Engineer: The target is a CBS domain-containing protein from Gammaproteobacteria, possibly just one domain of it: MHDIPIDHVMTPDPATVSPQSSAAEARRLLDSNVINHLPVVEDGRLVGILSSSDFLKLHLLDGKLPIFADATVSQIMETKVIVLRETSTLLDAAEKLSIGGFHALPVVDRKKRLVGMVTSSDLIGELVSRLDGQRAG

The starting binder is a nanobody, numbered sequentially along its chain: QVQLVESGGGLVQAGGSLRLSCAASGYTSSILITGWYRQAPGKERELVAGISRNFNVTYYADSVKGRFTISRDNAKNTVYLQMNSLKPEDTAVYYCAAVVDDENFDEYWGQGTQVTVSS

This is the structural model for those sequences.
Amino acid sequence: MHDIPIDHVMTPDPATVSPQSSAAEARRLLDSNVINHLPVVEDGRLVGILSSSDFLKLHLLDGKLPIFADATVSQIMETKVIVLRETSTLLDAAEKLSIGGFHALPVVDRKKRLVGMVTSSDLIGELVSRLDGQRAG
Amino acid sequence: QVQLVESGGGLVQAGGSLRLSCAASGYTSSILITGWYRQAPGKERELVAGISRNFNVTYYADSVKGRFTISRDNAKNTVYLQMNSLKPEDTAVYYCAAVVDDENFDEYWGQGTQVTVSS
Repeated sequence: MHDIPIDHVMTPDPATVSPQSSAAEARRLLDSNVINHLPVVEDGRLVGILSSSDFLKLHLLDGKLPIFADATVSQIMETKVIVLRETSTLLDAAEKLSIGGFHALPVVDRKKRLVGMVTSSDLIGELVSRLDGQRAG
Repeated sequence: QVQLVESGGGLVQAGGSLRLSCAASGYTSSILITGWYRQAPGKERELVAGISRNFNVTYYADSVKGRFTISRDNAKNTVYLQMNSLKPEDTAVYYCAAVVDDENFDEYWGQGTQVTVSS
């Protein structure tokens, strides 16, 4: 269990958005793909991340002081992104997710190019799969 | 708690300029956005300009675009409104407001500063 490579658990080629895209387009991608996290990529390289909670926060702020109507992804994205490397393991992902109060990690190569995403749901799904295997199904 | 104090208002001739300041004190690291509102006699209060603390976002009402510039100095906890090419219709009490990062996104308001533009 403790040496499971991250590529066995991650979602390869995840949905992404450009930093030049509108915040409205990014929200639409989150909603239409039924995902909670959207990596921001420029020329293959990870430059930021957005979450559904970011859009809830923006919506509430816009109700108080409506300044975000024409915002772009680059203006609202989180740029300090905690990542995994393609050489990481499931345990590495679990440790980072357990600390950070966040539920997804981009997986990047040595040059910070996006290769996948790992969510808490991915980890739970892997656990369920292994427990079902124990039931000799 | 956040406290806001406006300054820089006054009387100016049409075509002139003023710079308003909104100095914040208290728990200023919690401020997410700051806005300038104005209220002329007999009119409803309107949002004129806004600026985010941690995002790279600014907003301007159509009536002031190209004439007003909002900016901030985080070291001084101060937001500025540079008002150029002033018109008599810009005459109003200008209020600073801030929204903070708490459970309710509470709003804090200054007391206002009078801007009067004579023809």

Where do they meet?

Analyst: All structures and binding outcomes here are computed, not measured. The site combines the target's helical K57, L58, L60, L61, K64, Q75 and I76 with a largely hydrophobic loop, L65 to F68.

The binder's CDR1 rests L32 and I33 against target L61, with I33 also reaching the loop. Framework Y37 and L47 cover target L65. CDR2 lies along target I67, F68, Q75 and I76, while CDR3 meets the stretch from K57 to L65, including a salt bridge from binder D101 to target K57.

Engineer: What does F55->L in CDR2 do?

Analyst: Predicted binding is stronger, so this becomes the baseline. The phenylalanine touches target L58, F68 and I76, whereas leucine keeps only I76. The contacts alone don't explain the gain, though a smaller hydrophobic side chain may fit more comfortably here.

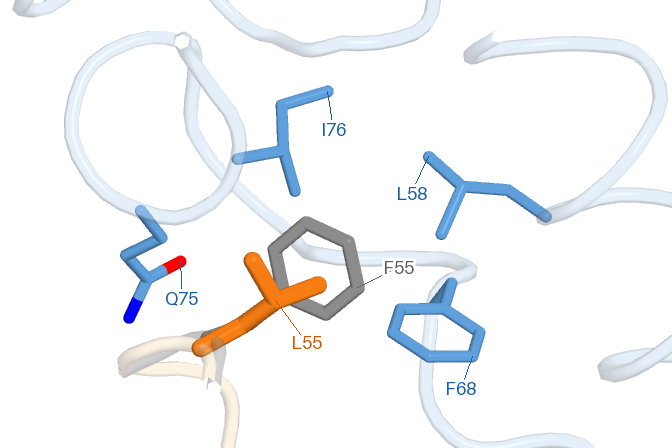
F55->L beside target L58, F68, Q75 and I76, with the old side chain gray, the new one orange and target residues blue. Throughout, dashed lines are the polar contacts of just the one model drawn; the text goes by what most predictions agree on, which may be fewer bonds.

Engineer: Next come L32->T in CDR1 and D101->A in CDR3.

Analyst: The pair weakens predicted binding and leaves no reliable bound arrangement. In the baseline, binder L32 lies against target K57 and L61, and D101 pairs with K57. Threonine offers less hydrophobic surface and alanine cannot form a salt bridge, so either could be responsible.

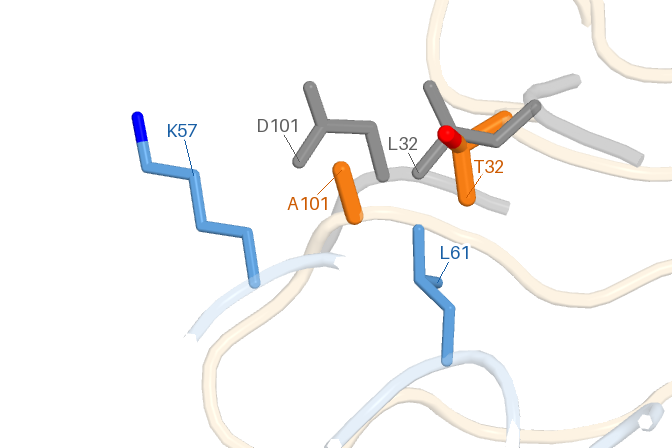
L32->T and D101->A with target K57 and L61.

Engineer: And V57->I, in CDR2?

Analyst: Predicted binding is weaker, and the binder's placement becomes uncertain. Binder V57 nestles among target I67, F68 and Q75. Isoleucine is just as hydrophobic but a carbon larger, which suggests there is little spare room.

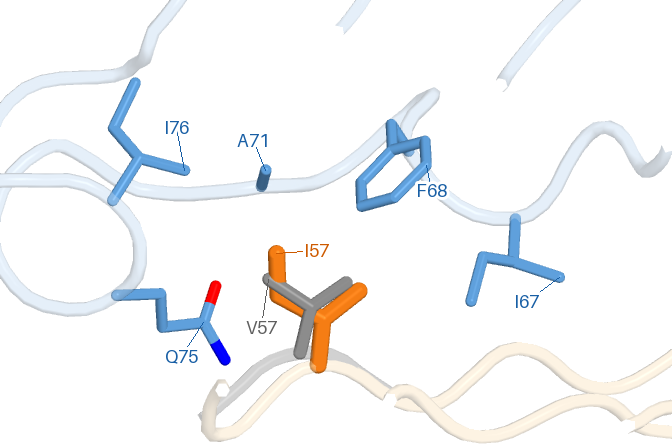
V57->I among target I67, F68, A71, Q75 and I76.

Engineer: How about N56->V in CDR2 with E107->N in CDR3?

Analyst: Much weaker predicted binding, with no dependable model of the complex. Binder N56 hydrogen-bonds to target Q75 through backbone atoms, and E107 lies against target K64. Valine's branching might disturb that backbone geometry, while asparagine removes a negative charge beside the lysine. This step can't separate the two.

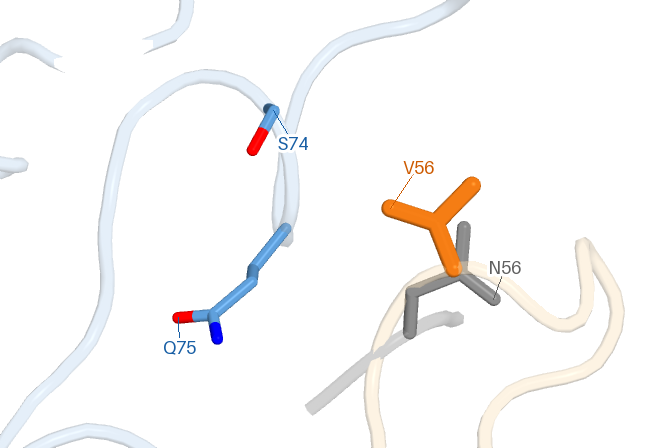
N56->V near target S74 and Q75.

Engineer: What happens with Y59->F in CDR2?

Analyst: Predicted binding falls sharply, and the complex is no longer well defined. Binder Y59 leans on target I67, which phenylalanine could in principle do too. Only the hydroxyl is removed, so it seems to matter, but the contacts don't show why.

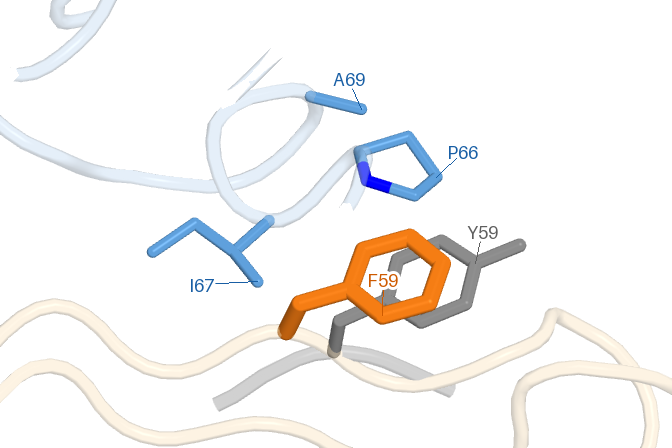
Y59->F beside target P66, I67 and A69.

Engineer: Now V57->S together with F105->D in CDR3.

Analyst: This variant is predicted to bind far more weakly and has no clear position on the target. Binder V57 normally meets target I67, F68 and Q75, and F105 covers L60, L61 and K64. Both swaps put polar groups against largely nonpolar surface. Aspartate might pair with a lysine, but probably can't replace a ring lying across leucines.

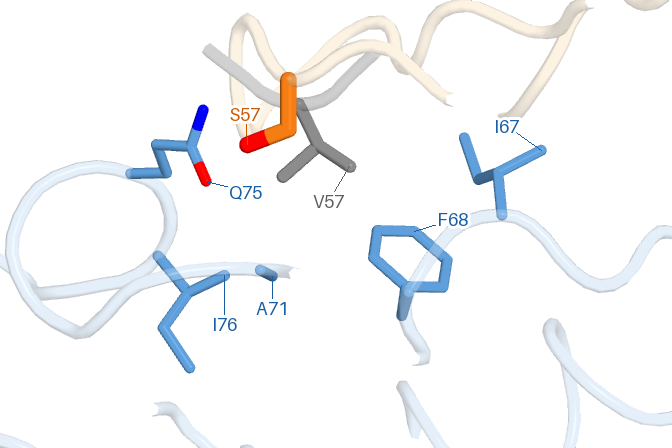
V57->S, overlaid on the earlier design's pose, with target I67, F68, A71, Q75 and I76.

Engineer: What about T58->V in CDR2?

Analyst: Predicted binding is much weaker, with no trustworthy placement. Binder T58 only grazes target I67, so its contacts don't account for this. Valine has a similar shape but lacks the hydroxyl, which may help support the binder's own structure.

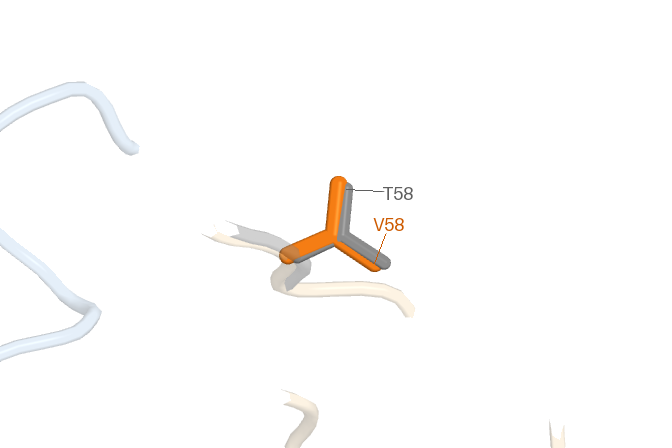
T58->V, overlaid on the earlier design's pose, with no target residue close enough to draw.

Engineer: The next step pairs G50->W and N56->H, both in CDR2.

Analyst: Together they cause a large drop in predicted binding, and the docking is unresolved. Binder G50 just brushes target I67, and a tryptophan there could crowd the target's loop. Histidine might also upset the hydrogen bonding of position 56 to target Q75, so neither swap can be singled out.

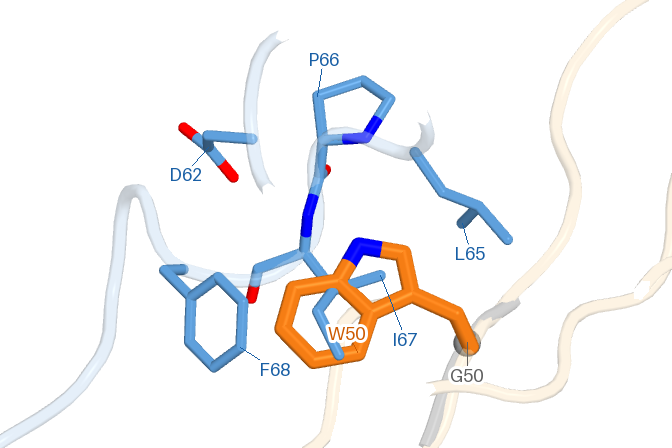
G50->W, overlaid on the earlier design's pose, with target D62 and L65 to F68.

Engineer: Back at position 55, how does L55->R fare?

Analyst: It gives far weaker predicted binding and no settled complex. Binder L55 rests on target I76, and arginine brings a long, charged side chain to that nonpolar contact. Taken with the phenylalanine result, this suggests the position prefers a medium-sized hydrophobic residue.

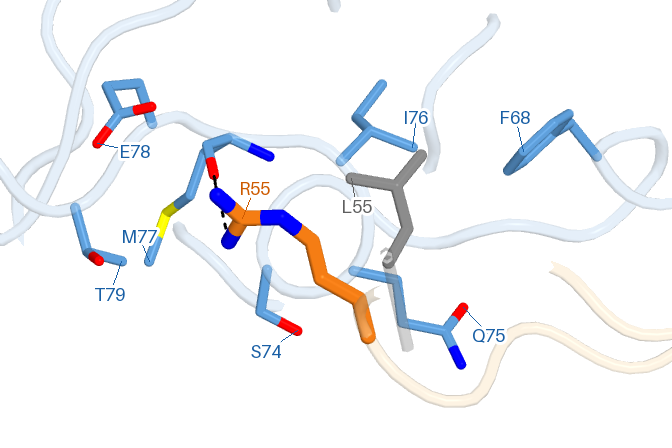
L55->R near target F68 and S74 to T79.

Engineer: And I33->V in CDR1?

Analyst: Predicted binding strengthens, and the swap joins the baseline. Valine gives up isoleucine's contact with target L61 but keeps L65, I67 and F68. Binder L55 now reaches target F68 as well, so the trimmed side chain may let the binder settle better around the loop.

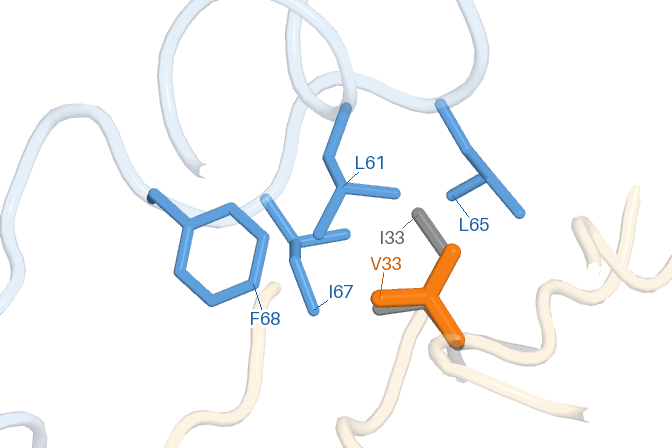
I33->V with target L61, L65, I67 and F68.

Engineer: What do G50->R and S52->D do in CDR2?

Analyst: They leave predicted binding much weaker and the binding mode unclear. Binder G50 lightly touches target I67, and S52 skims I67 and F68. Both swaps add size and charge beside hydrophobic residues, plausibly a poor match, though their separate effects are unknown.

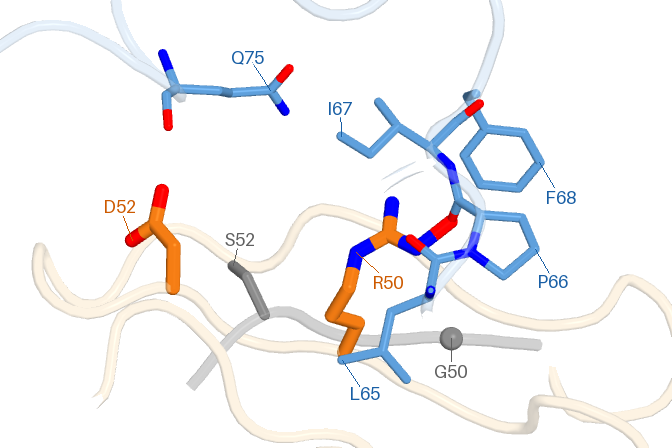
G50->R and S52->D with target L65 to F68 and Q75.

Engineer: Then V100->L with E107->T, both in CDR3?

Analyst: Predicted binding is essentially unchanged, so the baseline stays. Neither valine nor leucine at binder position 100 holds a lasting contact. Threonine at 107 has only a glancing contact with target K64, where glutamate lay against it. Meanwhile binder V57 picks up target Q75, and F105 picks up target K57. The glutamate's charge looks dispensable, at least in this combination.

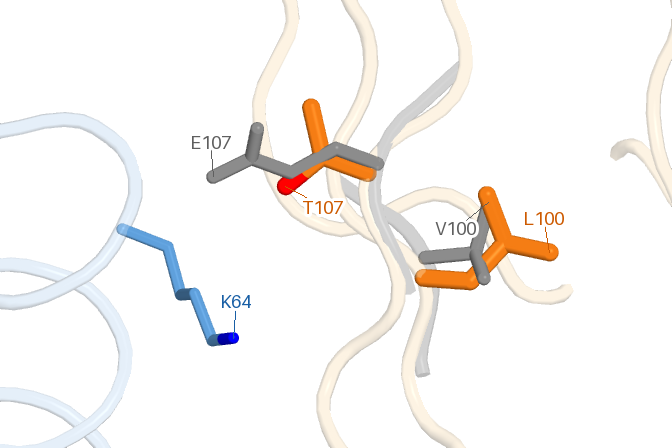
E107->T and V100->L with target K64.

Engineer: What comes of N56->P with F105->Y?

Analyst: Stronger predicted binding, and both swaps carry forward. Proline has no amide hydrogen to donate, and the backbone-to-backbone bond with target Q75 disappears. It still keeps a backbone hydrogen bond to Q75 and now presses against that residue, as does binder V57. Tyrosine covers the same target L60, L61 and K64 as phenylalanine. Proline may stiffen CDR2 in a useful shape, but the credit belongs to the pair.

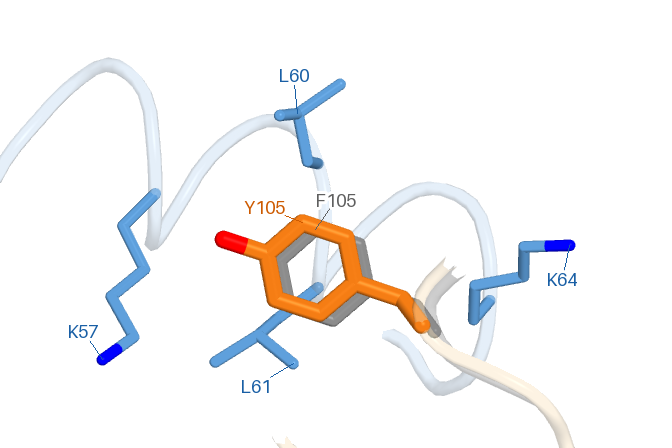
F105->Y against target K57, L60, L61 and K64.

Engineer: And P56->W from there?

Analyst: Predicted binding weakens greatly, and the binder has no convincing placement. Tryptophan replaces a compact ring that sits against target Q75 and hydrogen-bonds to it through the backbone. Asparagine also works here without proline's rigidity, so bulk or an altered backbone shape is a likelier cause than flexibility alone.

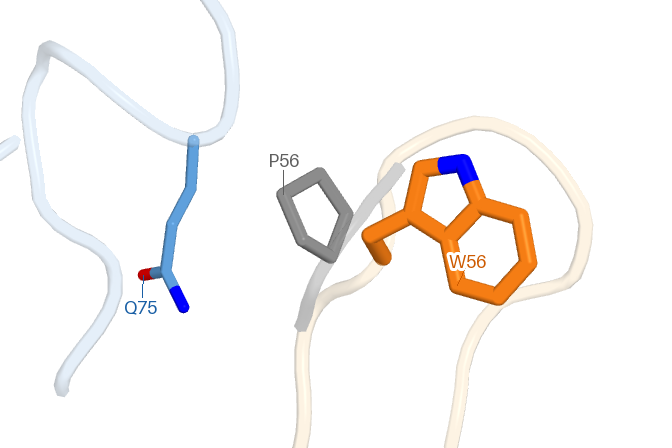
P56->W beside target Q75.

Engineer: What about L32->M in CDR1 with A97->I in CDR3?

Analyst: Predicted binding is stronger, and both swaps enter the baseline. Methionine keeps leucine's contact with target L61 but loses K57. Alanine at binder position 97 hardly reaches target L65, whereas isoleucine sits firmly against it. Filling that gap is a plausible source of the gain, although neither swap appears alone.

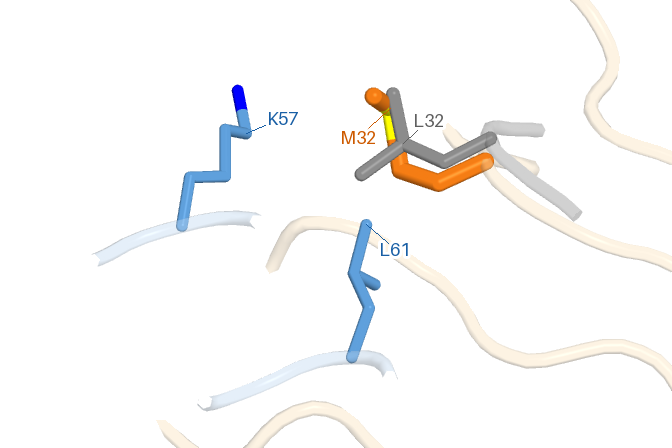
L32->M with target K57 and L61.

Engineer: Which design comes out best overall?

Analyst: The one carrying L32->M, I33->V, F55->L, N56->P, A97->I and F105->Y. Its predicted binding is far stronger than the starting design's, and the modelled interface is moderately confident.

Its sequence is: QVQLVESGGGLVQAGGSLRLSCAASGYTSSIMVTGWYRQAPGKERELVAGISRNLPVTYYADSVKGRFTISRDNAKNTVYLQMNSLKPEDTAVYYCIAVVDDENYDEYWGQGTQVTVSS

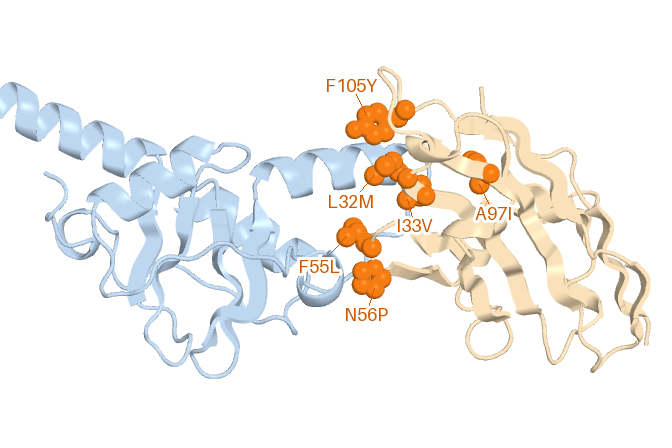
The whole final complex, with the target pale blue, the binder pale orange and the side chains that differ from the start as orange spheres.

Engineer: So what does this target want from a binder?

Analyst: The predictions favor closely fitted hydrophobic cover for the target's L65 to F68 loop. Binder V33, Y37, L47 and I97 surround L65, while V33, V57 and Y59 meet I67. Size matters: valine is preferred to isoleucine at 33 and 57, and leucine to phenylalanine at 55, against target I76.

At target Q75, they favor a compact residue at binder position 56 that preserves backbone hydrogen bonding, with proline in the best design. Around target L60, L61 and K64, the favored designs have an aromatic ring at 105 and leucine or methionine at 32. They also retain D101 opposite target K57, although that salt bridge is never tested alone. Positions 100 and 107 appear more tolerant.

The predictions argue against arginine at binder position 55, tryptophan at 56, and removing the hydroxyl from T58 or Y59. With less certainty, because those swaps come in pairs, they also discourage bulk or charge at 50 and 52, and small polar side chains at 32, 57 and 105.